# Designing a minibinder for acylphosphatase

The target is acylphosphatase from Bacteroidota.

Target sequence: MTDFKAYRIKVLGKVQGVFFRKHTQEKATVLGLVGTVENLKDGSVLINAEGEETALSNLLNWCYEGSPASVVSDVKHEEIKSVGYSSFSIKR

Starting binder sequence: KLSPEEKIRIIDEMAEILKKQAPKVIKNVSPKEIEEVKREVGDDYNDFLFLLLQKFPEKFDMKKILKELEKNLPGITLEEILEMVKIFMNQQ

This is the structural model for those sequences.
């Protein structure tokens, strides 16, 4: 709790149309994280997540595996300022 | 085990085949159930098609799907195709 942080994570590969956003929401919720996940027009998935730093690291590590049907080629992240989300949701 | 390239080929071909059957399936699933599927996966049409298959597999012609996958994916065995189909069918 003393290490509340926010990450912006970009996931590259075959990551759209493979339930990636749905699995991200499920994983983030179990980890106690809040934020959003969305498909970007360039074919990547963008995650804005905030919460406890260990939980964020676990989500980041999961992104390298991705959903069962996905093929993840790269994961990029940066620390950002928190927004104050109340839940973890799929953004259109 | 499937290579990343084989997974991508199966995913893309499966989506194309499902698109051909989708109009008939959508007519035979209630508008309320269609809206619920859309809400669960958001705005990605391939996510929508795969969730529709997962929730209403009896509305699809599975024999034809498998036959077309096998025909259109030379060098990929039926067993490998079935492994990928099971992944989509078991993604809650």
């Amino acid at each position: 709790m003393t290490d509340f942080k926010a990450y912006r994570i970009k996931v590259l590969g075959k990551v759209q149309g493979v339930f990636f956003r749905k699995h991200t929401q499920e994983k983030a919720t179990v980890l106690g994280l809040v934020g959003t996940v969305e498909n970007l027009k360039d074919g990547s998935v963008l995650i804005n997540a905030e919460g406890e730093e260990t939980a964020l690291s676990n989500l980041l590590n999961w992104c390298y595996e991705g959903s069962p049907a996905s093929v993840v080629s790269d994961v990029k992240h940066e620390e950002i300022k928190s927004v104050g989300y109340s839940s973890f949701s799929i953004k259109r | 085990k499937l290579s990343p390239e084989e997974k991508i080929r199966i995913i893309d071909e499966m989506a194309e085949i499902l698109k051909k059957q989708a109009p008939k399936v959508i007519k035979n699933v209630s508008p309320k159930e269609i809206e619920e599927v859309k809400r669960e996966v958001g705005d990605d049409y391939n996510d929508f098609l795969f969730l529709l298959l997962q929730k209403f597999p009896e509305k699809f012609d599975m024999k034809k799907i498998l036959k077309e996958l096998e025909k259109n994916l030379p060098g990929i065995t039926l067993e490998e195709i079935l492994e990928m189909v099971k992944i989509f069918m078991n993604q809650q």

Every structure here is a computer model, and effects on binding are predicted from those models rather than measured.

## The binder's ends and second helix

What happens with valine in place of the binder's Gln91?

Prediction: The candidate scores above the starting design and becomes the template, the design on which further substitutions are made. Gln91, in the binder's tail, rests against target Phe19, His23 and Pro68. Valine makes no lasting contact, and binder Asp43 stops packing against target Arg92, so the contacts do not explain the gain.

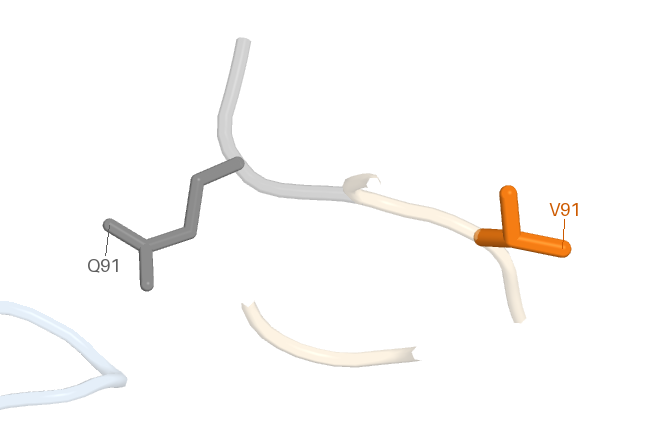
Valine (orange) in place of Gln91 (gray), with the old binder laid onto the new pose; target residues, blue in close-ups, are too distant to appear. Each close-up shows one of several predicted models, with close polar atoms joined by dashes; the text goes by what most predictions agree on, which may be fewer bonds.

What about phenylalanine in place of Pro4, tryptophan in place of Glu40 and isoleucine in place of Met84, in the binder's first, second and fifth helices?

Prediction: Together they are expected to reduce affinity sharply, and the template stays. Pro4 touches target Val71, Glu40 forms a salt bridge with target Lys22, and Met84 lies against target Ala69. The candidate cannot be placed reliably on the target. Added bulk or the missing charge could be responsible, but no single substitution can be blamed.

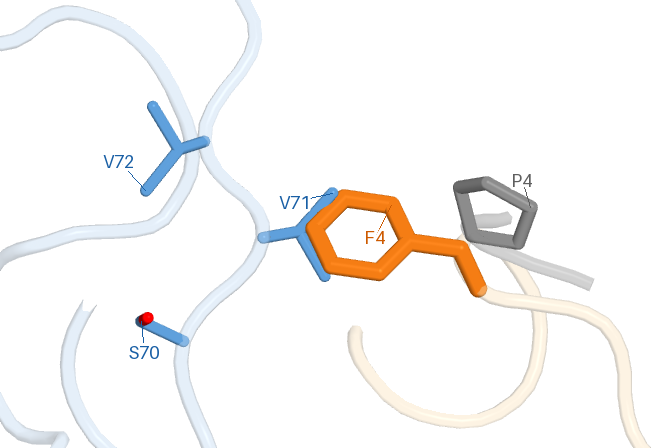
Phenylalanine in place of Pro4, laid onto the template's pose beside target Ser70, Val71 and Val72.

## Around target Phe19 and Lys14

How does tryptophan in place of Phe50, in the binder's third helix, fare?

Prediction: It scores below the template and is set aside. Phe50 packs against target Phe19, ring to ring. Tryptophan keeps that contact and adds a hydrogen bond to the backbone of target Gly17. The larger ring may fit less comfortably, outweighing the extra bond.

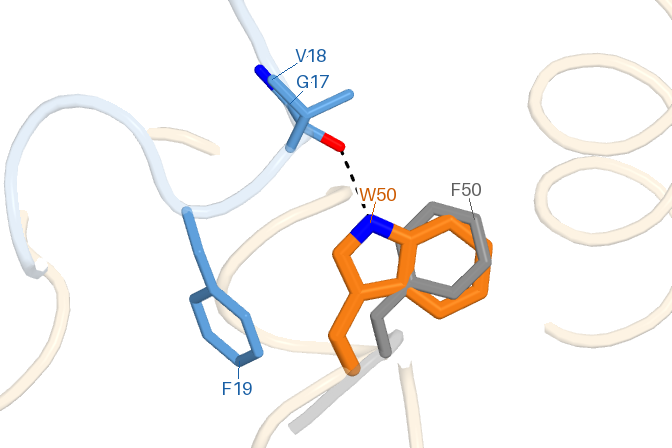
Tryptophan in place of Phe50, with target Gly17, Val18 and Phe19.

What if the binder has glutamine in place of Ala15, glutamate in place of Asp47 and arginine in place of Lys55?

Prediction: This set is expected to enhance affinity, and all three enter the template. In the first helix, Gln15 hydrogen-bonds to target Lys14, where alanine has no stable contact. In the third, Glu47 does what aspartate does: it packs against target Gly17 and Phe19, hydrogen-bonds to the backbone of Val18 and Phe19, and forms a salt bridge with Arg21. Backbone NH groups beside a positive charge make a natural site for a carboxylate. Neither side chain at binder position 55 engages the target.

Elsewhere, binder Ile8, Asp43 and Val91 gain packing against target Val71, Arg92 and Phe19, respectively. Binder Lys7 loses its hydrogen bonds to the backbone of target Pro68 and Ser70, and binder Ile11 leaves target Val18. This candidate alone cannot show which substitution helps.

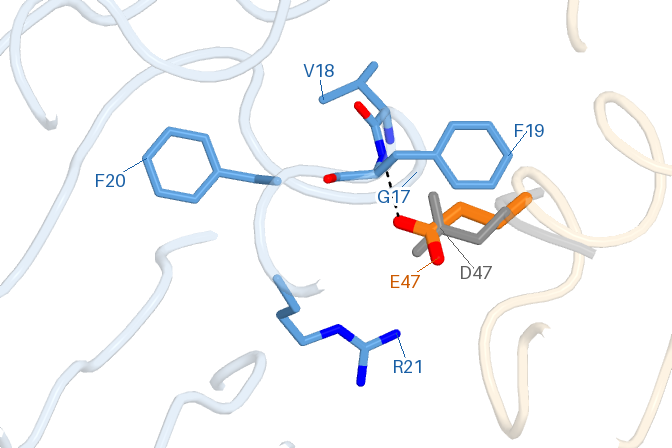
Glutamate in place of Asp47, with target residues Gly17 through Arg21.

## Facing target Gly17

What is the effect of leucine in place of Asp44, in the loop before the binder's third helix?

Prediction: The candidate scores far below the template and is dropped. Asp44 hydrogen-bonds to target Asn39 and the backbone of target Gly17. Leucine's hydrocarbon side chain can do neither, which may be why no dependable binding arrangement emerges.

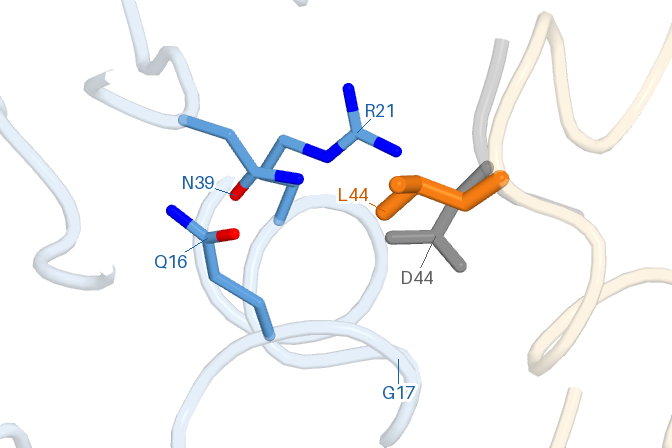
Leucine in place of Asp44, with target Gln16, Gly17, Arg21 and Asn39.

How does the binder respond to tryptophan in place of Asp44, tyrosine in place of Ile87 and methionine in place of Val91?

Prediction: The combination is expected to reduce affinity greatly, so it is not kept. Besides removing Asp44's carboxylate, it enlarges two packing residues: Ile87, against target Pro68 and Ala69, and Val91, against target Phe19. The candidate's placement is uncertain, and the three effects cannot be separated.

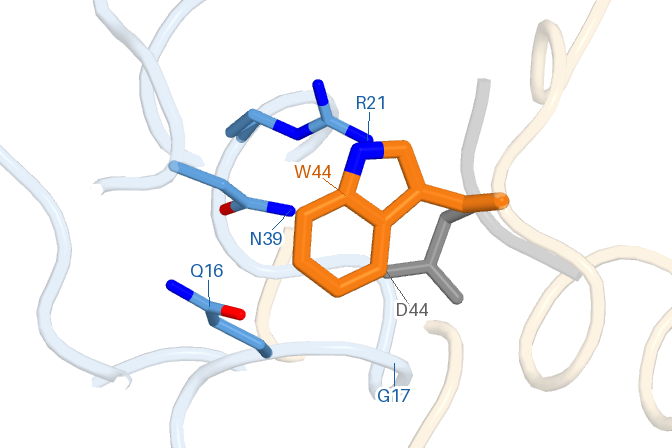
Tryptophan in place of Asp44, laid onto the template's pose near target Gln16, Gly17, Arg21 and Asn39.

What follows from leucine in place of the binder's Glu47, methionine in place of Phe88 and tryptophan in place of Val91?

Prediction: This candidate scores far below the template, which is retained. Phe88 and Val91 originally touch target Ala69 and Phe19, respectively, but the new complex is too uncertain to read. Leucine cannot reproduce Glu47's backbone hydrogen bonds or its salt bridge to target Arg21. That is a plausible cause, though the other substitutions may contribute.

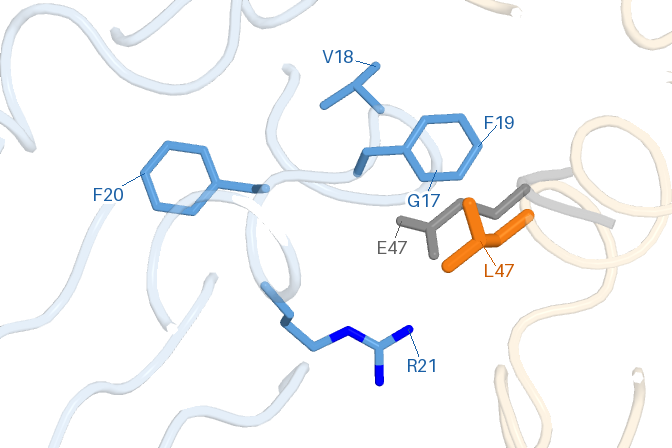
Leucine in place of Glu47, with target residues Gly17 through Arg21.

What does isoleucine in place of the binder's Asp44 do?

Prediction: It is expected to reduce affinity steeply and is discarded. Like leucine, isoleucine offers no side-chain hydrogen bonds to target Gly17 or Asn39, and the binder again finds no convincing position.

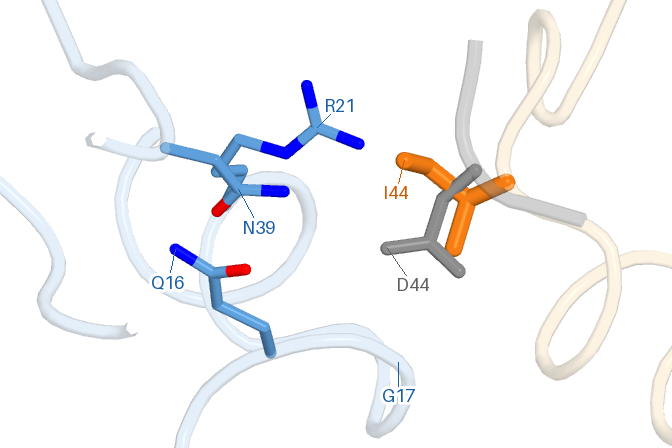
Isoleucine in place of Asp44, with target Gln16, Gly17, Arg21 and Asn39.

And glycine in place of the binder's Asp44?

Prediction: Glycine scores far below the template, so aspartate stays. Gly44 only grazes target Arg21, and the hydrogen bonds from this position disappear. Binder Gln15, Asn46 and Glu47 make new contacts with target Gly17, while binder Ile87 leaves target Ala69. Since tiny and bulky replacements both fare badly, the likely common cause is the loss of aspartate's polar contacts.

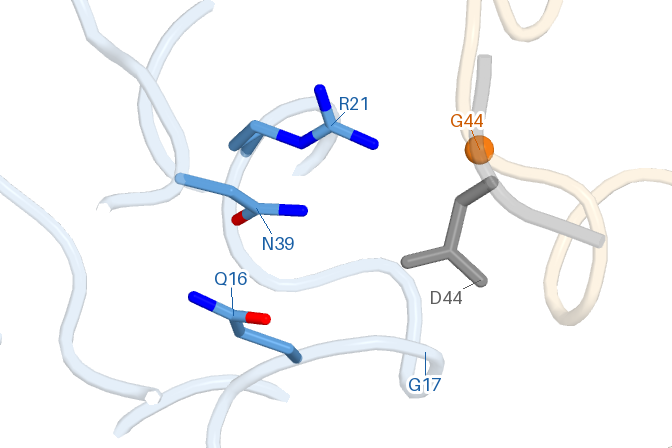
Glycine in place of Asp44, with target Gln16, Gly17, Arg21 and Asn39.

## From target Lys14 to Arg21

How does arginine in place of Ile8, in the binder's first helix, compare?

Prediction: It scores about level with the template, which keeps isoleucine. Ile8 lies against target Lys14 and Val71, whereas arginine retains only Lys14. Binder Lys7 gains backbone hydrogen bonds to target Pro68 and Ser70 and packing against Ala69, perhaps offsetting the loss.

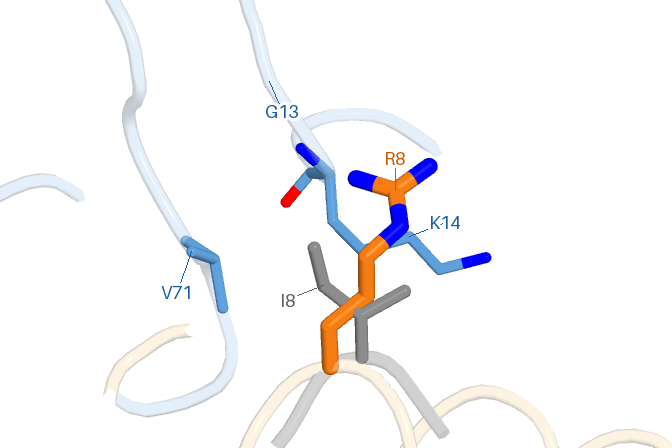
Arginine in place of Ile8, with target Gly13, Lys14 and Val71.

What happens with histidine in place of the binder's Phe50?

Prediction: Histidine is expected to reduce affinity and is not adopted. It still touches target Phe19. Binder Gln15 gains a hydrogen bond to the backbone of target Gly17, but Asp44 loses its own, and binder Ile87 and Phe88 leave target Ala69. Taken with the tryptophan result, this suggests that a wholly nonpolar ring of phenylalanine's size fits better.

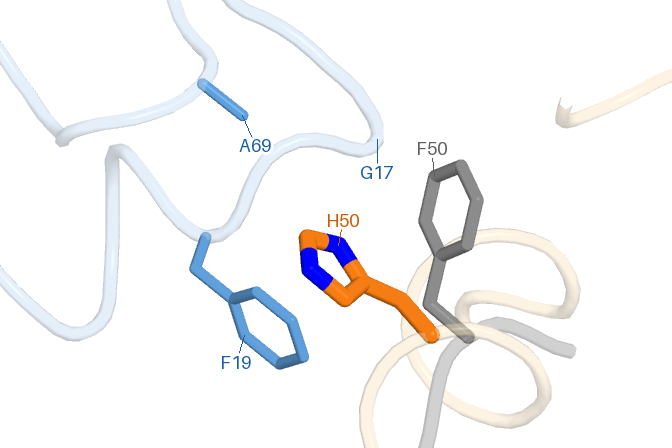
Histidine in place of Phe50, with target Gly17, Phe19 and Ala69.

What if the binder carries histidine in place of Ile8, asparagine in place of Asp43 and alanine in place of Asp44?

Prediction: The candidate scores far below the template and goes no further. It yields no trustworthy model of the complex. Ile8's packing side chain is replaced, and the loop loses both Asp43's charge, which pairs with target Arg21, and Asp44's hydrogen-bonding group. The earlier results suggest that losing Asp44 could be enough, but alanine is not tested alone.

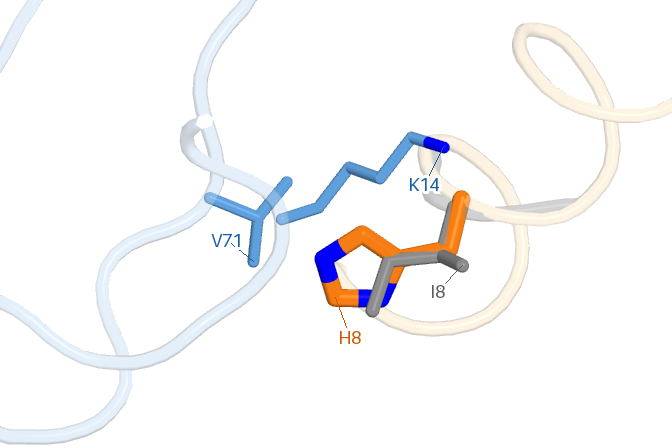
Histidine in place of Ile8, laid onto the template's pose beside target Lys14 and Val71.

## Outside the contact surface

What comes of leucine in place of Val29, in a binder loop?

Prediction: The substitution is expected to enhance affinity and joins the template. Neither residue makes sustained contact with the target, and binder Phe88 loses its packing against target Ala69. The contacts do not explain the gain, though better packing within the binder is one possibility.

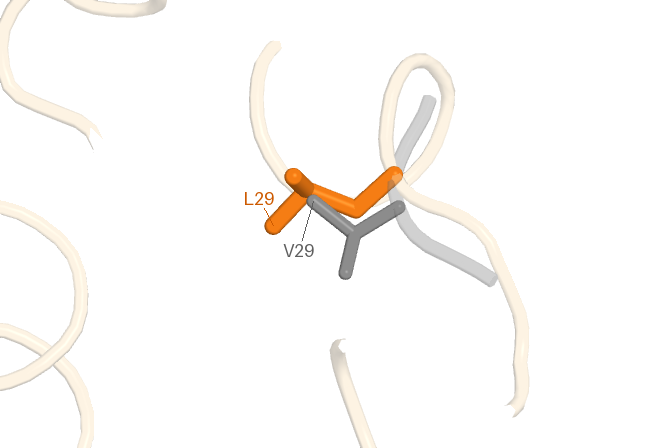
Leucine in place of Val29, with no target residue near enough to draw.

What about glutamate in place of Lys20, in the binder's first helix?

Prediction: It scores below the template, so lysine remains. Neither side chain engages the target, and binder Phe88 regains contact with target Ala69, which leaves the decline unexplained. Reversing a charge might act at a distance or disturb the binder itself.

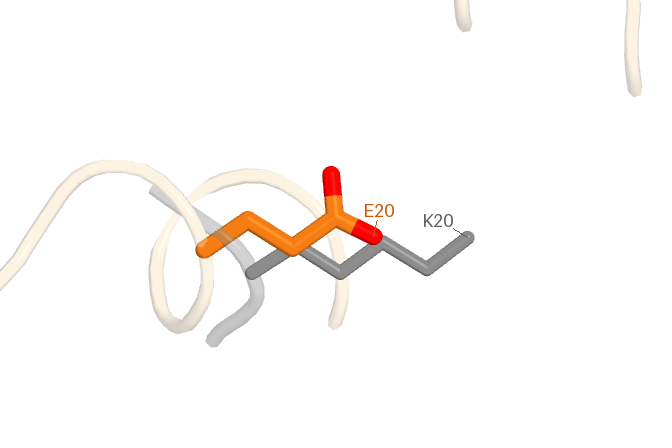
Glutamate in place of Lys20, with no target residue near enough to draw.

## Along target Val18 and Phe19

How does aspartate in place of the binder's Glu47 fare?

Prediction: This reversal is expected to reduce affinity greatly, and glutamate stays. Aspartate makes the same kinds of contact with target Gly17, Val18, Phe19 and Arg21. Around it, binder Leu51 and Gln54 meet target Phe19 as Val91 leaves it, and binder Phe88 meets target Ala69. Glutamate's extra methylene may let the carboxylate reach its site with the binder better seated. The result shows that Glu47 matters in this template and suggests that it contributes to the earlier combined gain.

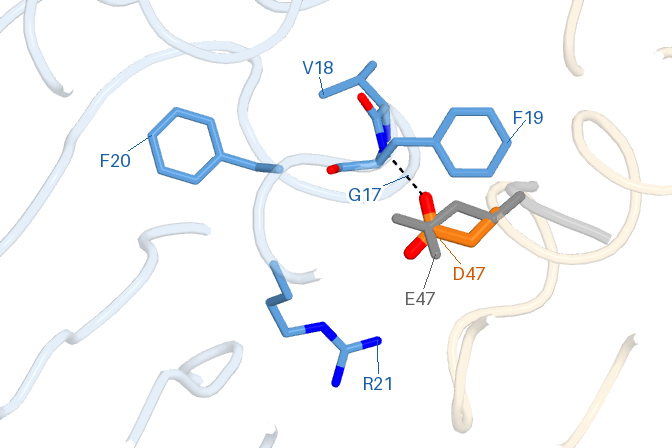
Aspartate in place of Glu47, with target residues Gly17 through Arg21.

What results from threonine in place of the binder's Ile11, serine in place of Thr77 and glutamine in place of Val91?

Prediction: Affinity is expected to stay about the same, and the template is unchanged. Ile11 packs against target Lys14, whereas threonine only brushes Lys14, Val18 and Ala69. Binder loop position 77 has no stable contact either way, and Gln91 touches target Phe19 as valine does. Binder Lys7 recovers its hydrogen bonds to the backbone of target Pro68 and Ser70, so opposing effects may cancel.

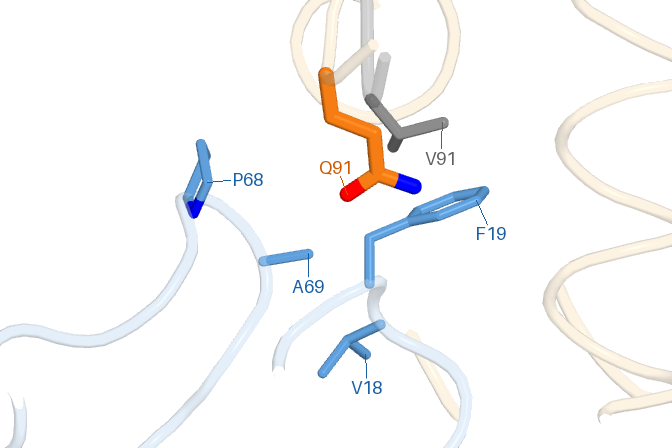
Glutamine in place of Val91, with target Val18, Phe19, Pro68 and Ala69.

## The whole interface

The best design carries Gln15, Leu29, Glu47, Arg55 and Val91. It scores far above the starting design, and its interface is modelled with confidence.

Final binder sequence: KLSPEEKIRIIDEMQEILKKQAPKVIKNLSPKEIEEVKREVGDDYNEFLFLLLQRFPEKFDMKKILKELEKNLPGITLEEILEMVKIFMNVQ

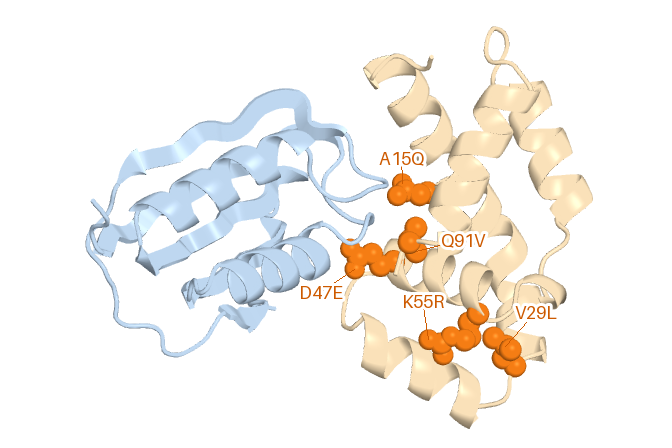
The final complex, with the target pale blue, the binder pale orange and side chains that differ from the start as orange spheres.

Above all, the predictions favor acidic side chains facing the target's Gly17 to Arg21 stretch. At binder position 47, glutamate is strongly preferred to aspartate for meeting the loop backbone and Arg21. At binder position 44, aspartate hydrogen-bonds to target Gly17 and far outscores leucine, isoleucine and glycine. Neighboring Asp43 pairs with target Arg21 and Arg92, though its contribution is never isolated.

Against target Phe19, the predictions favor phenylalanine at binder position 50, with Val91 also in contact. Binder Asp12 and Gln15 offer polar partners to target Lys14, and binder Ile87 covers target Pro68 and Ala69. Binder positions 8 and 11 appear more tolerant, while away from the target, leucine is favored at 29 and lysine at 20.

The changes to avoid, on these predictions, are removing the carboxylate at 44, shortening the side chain at 47 (and probably making it nonpolar), and putting tryptophan or histidine at 50.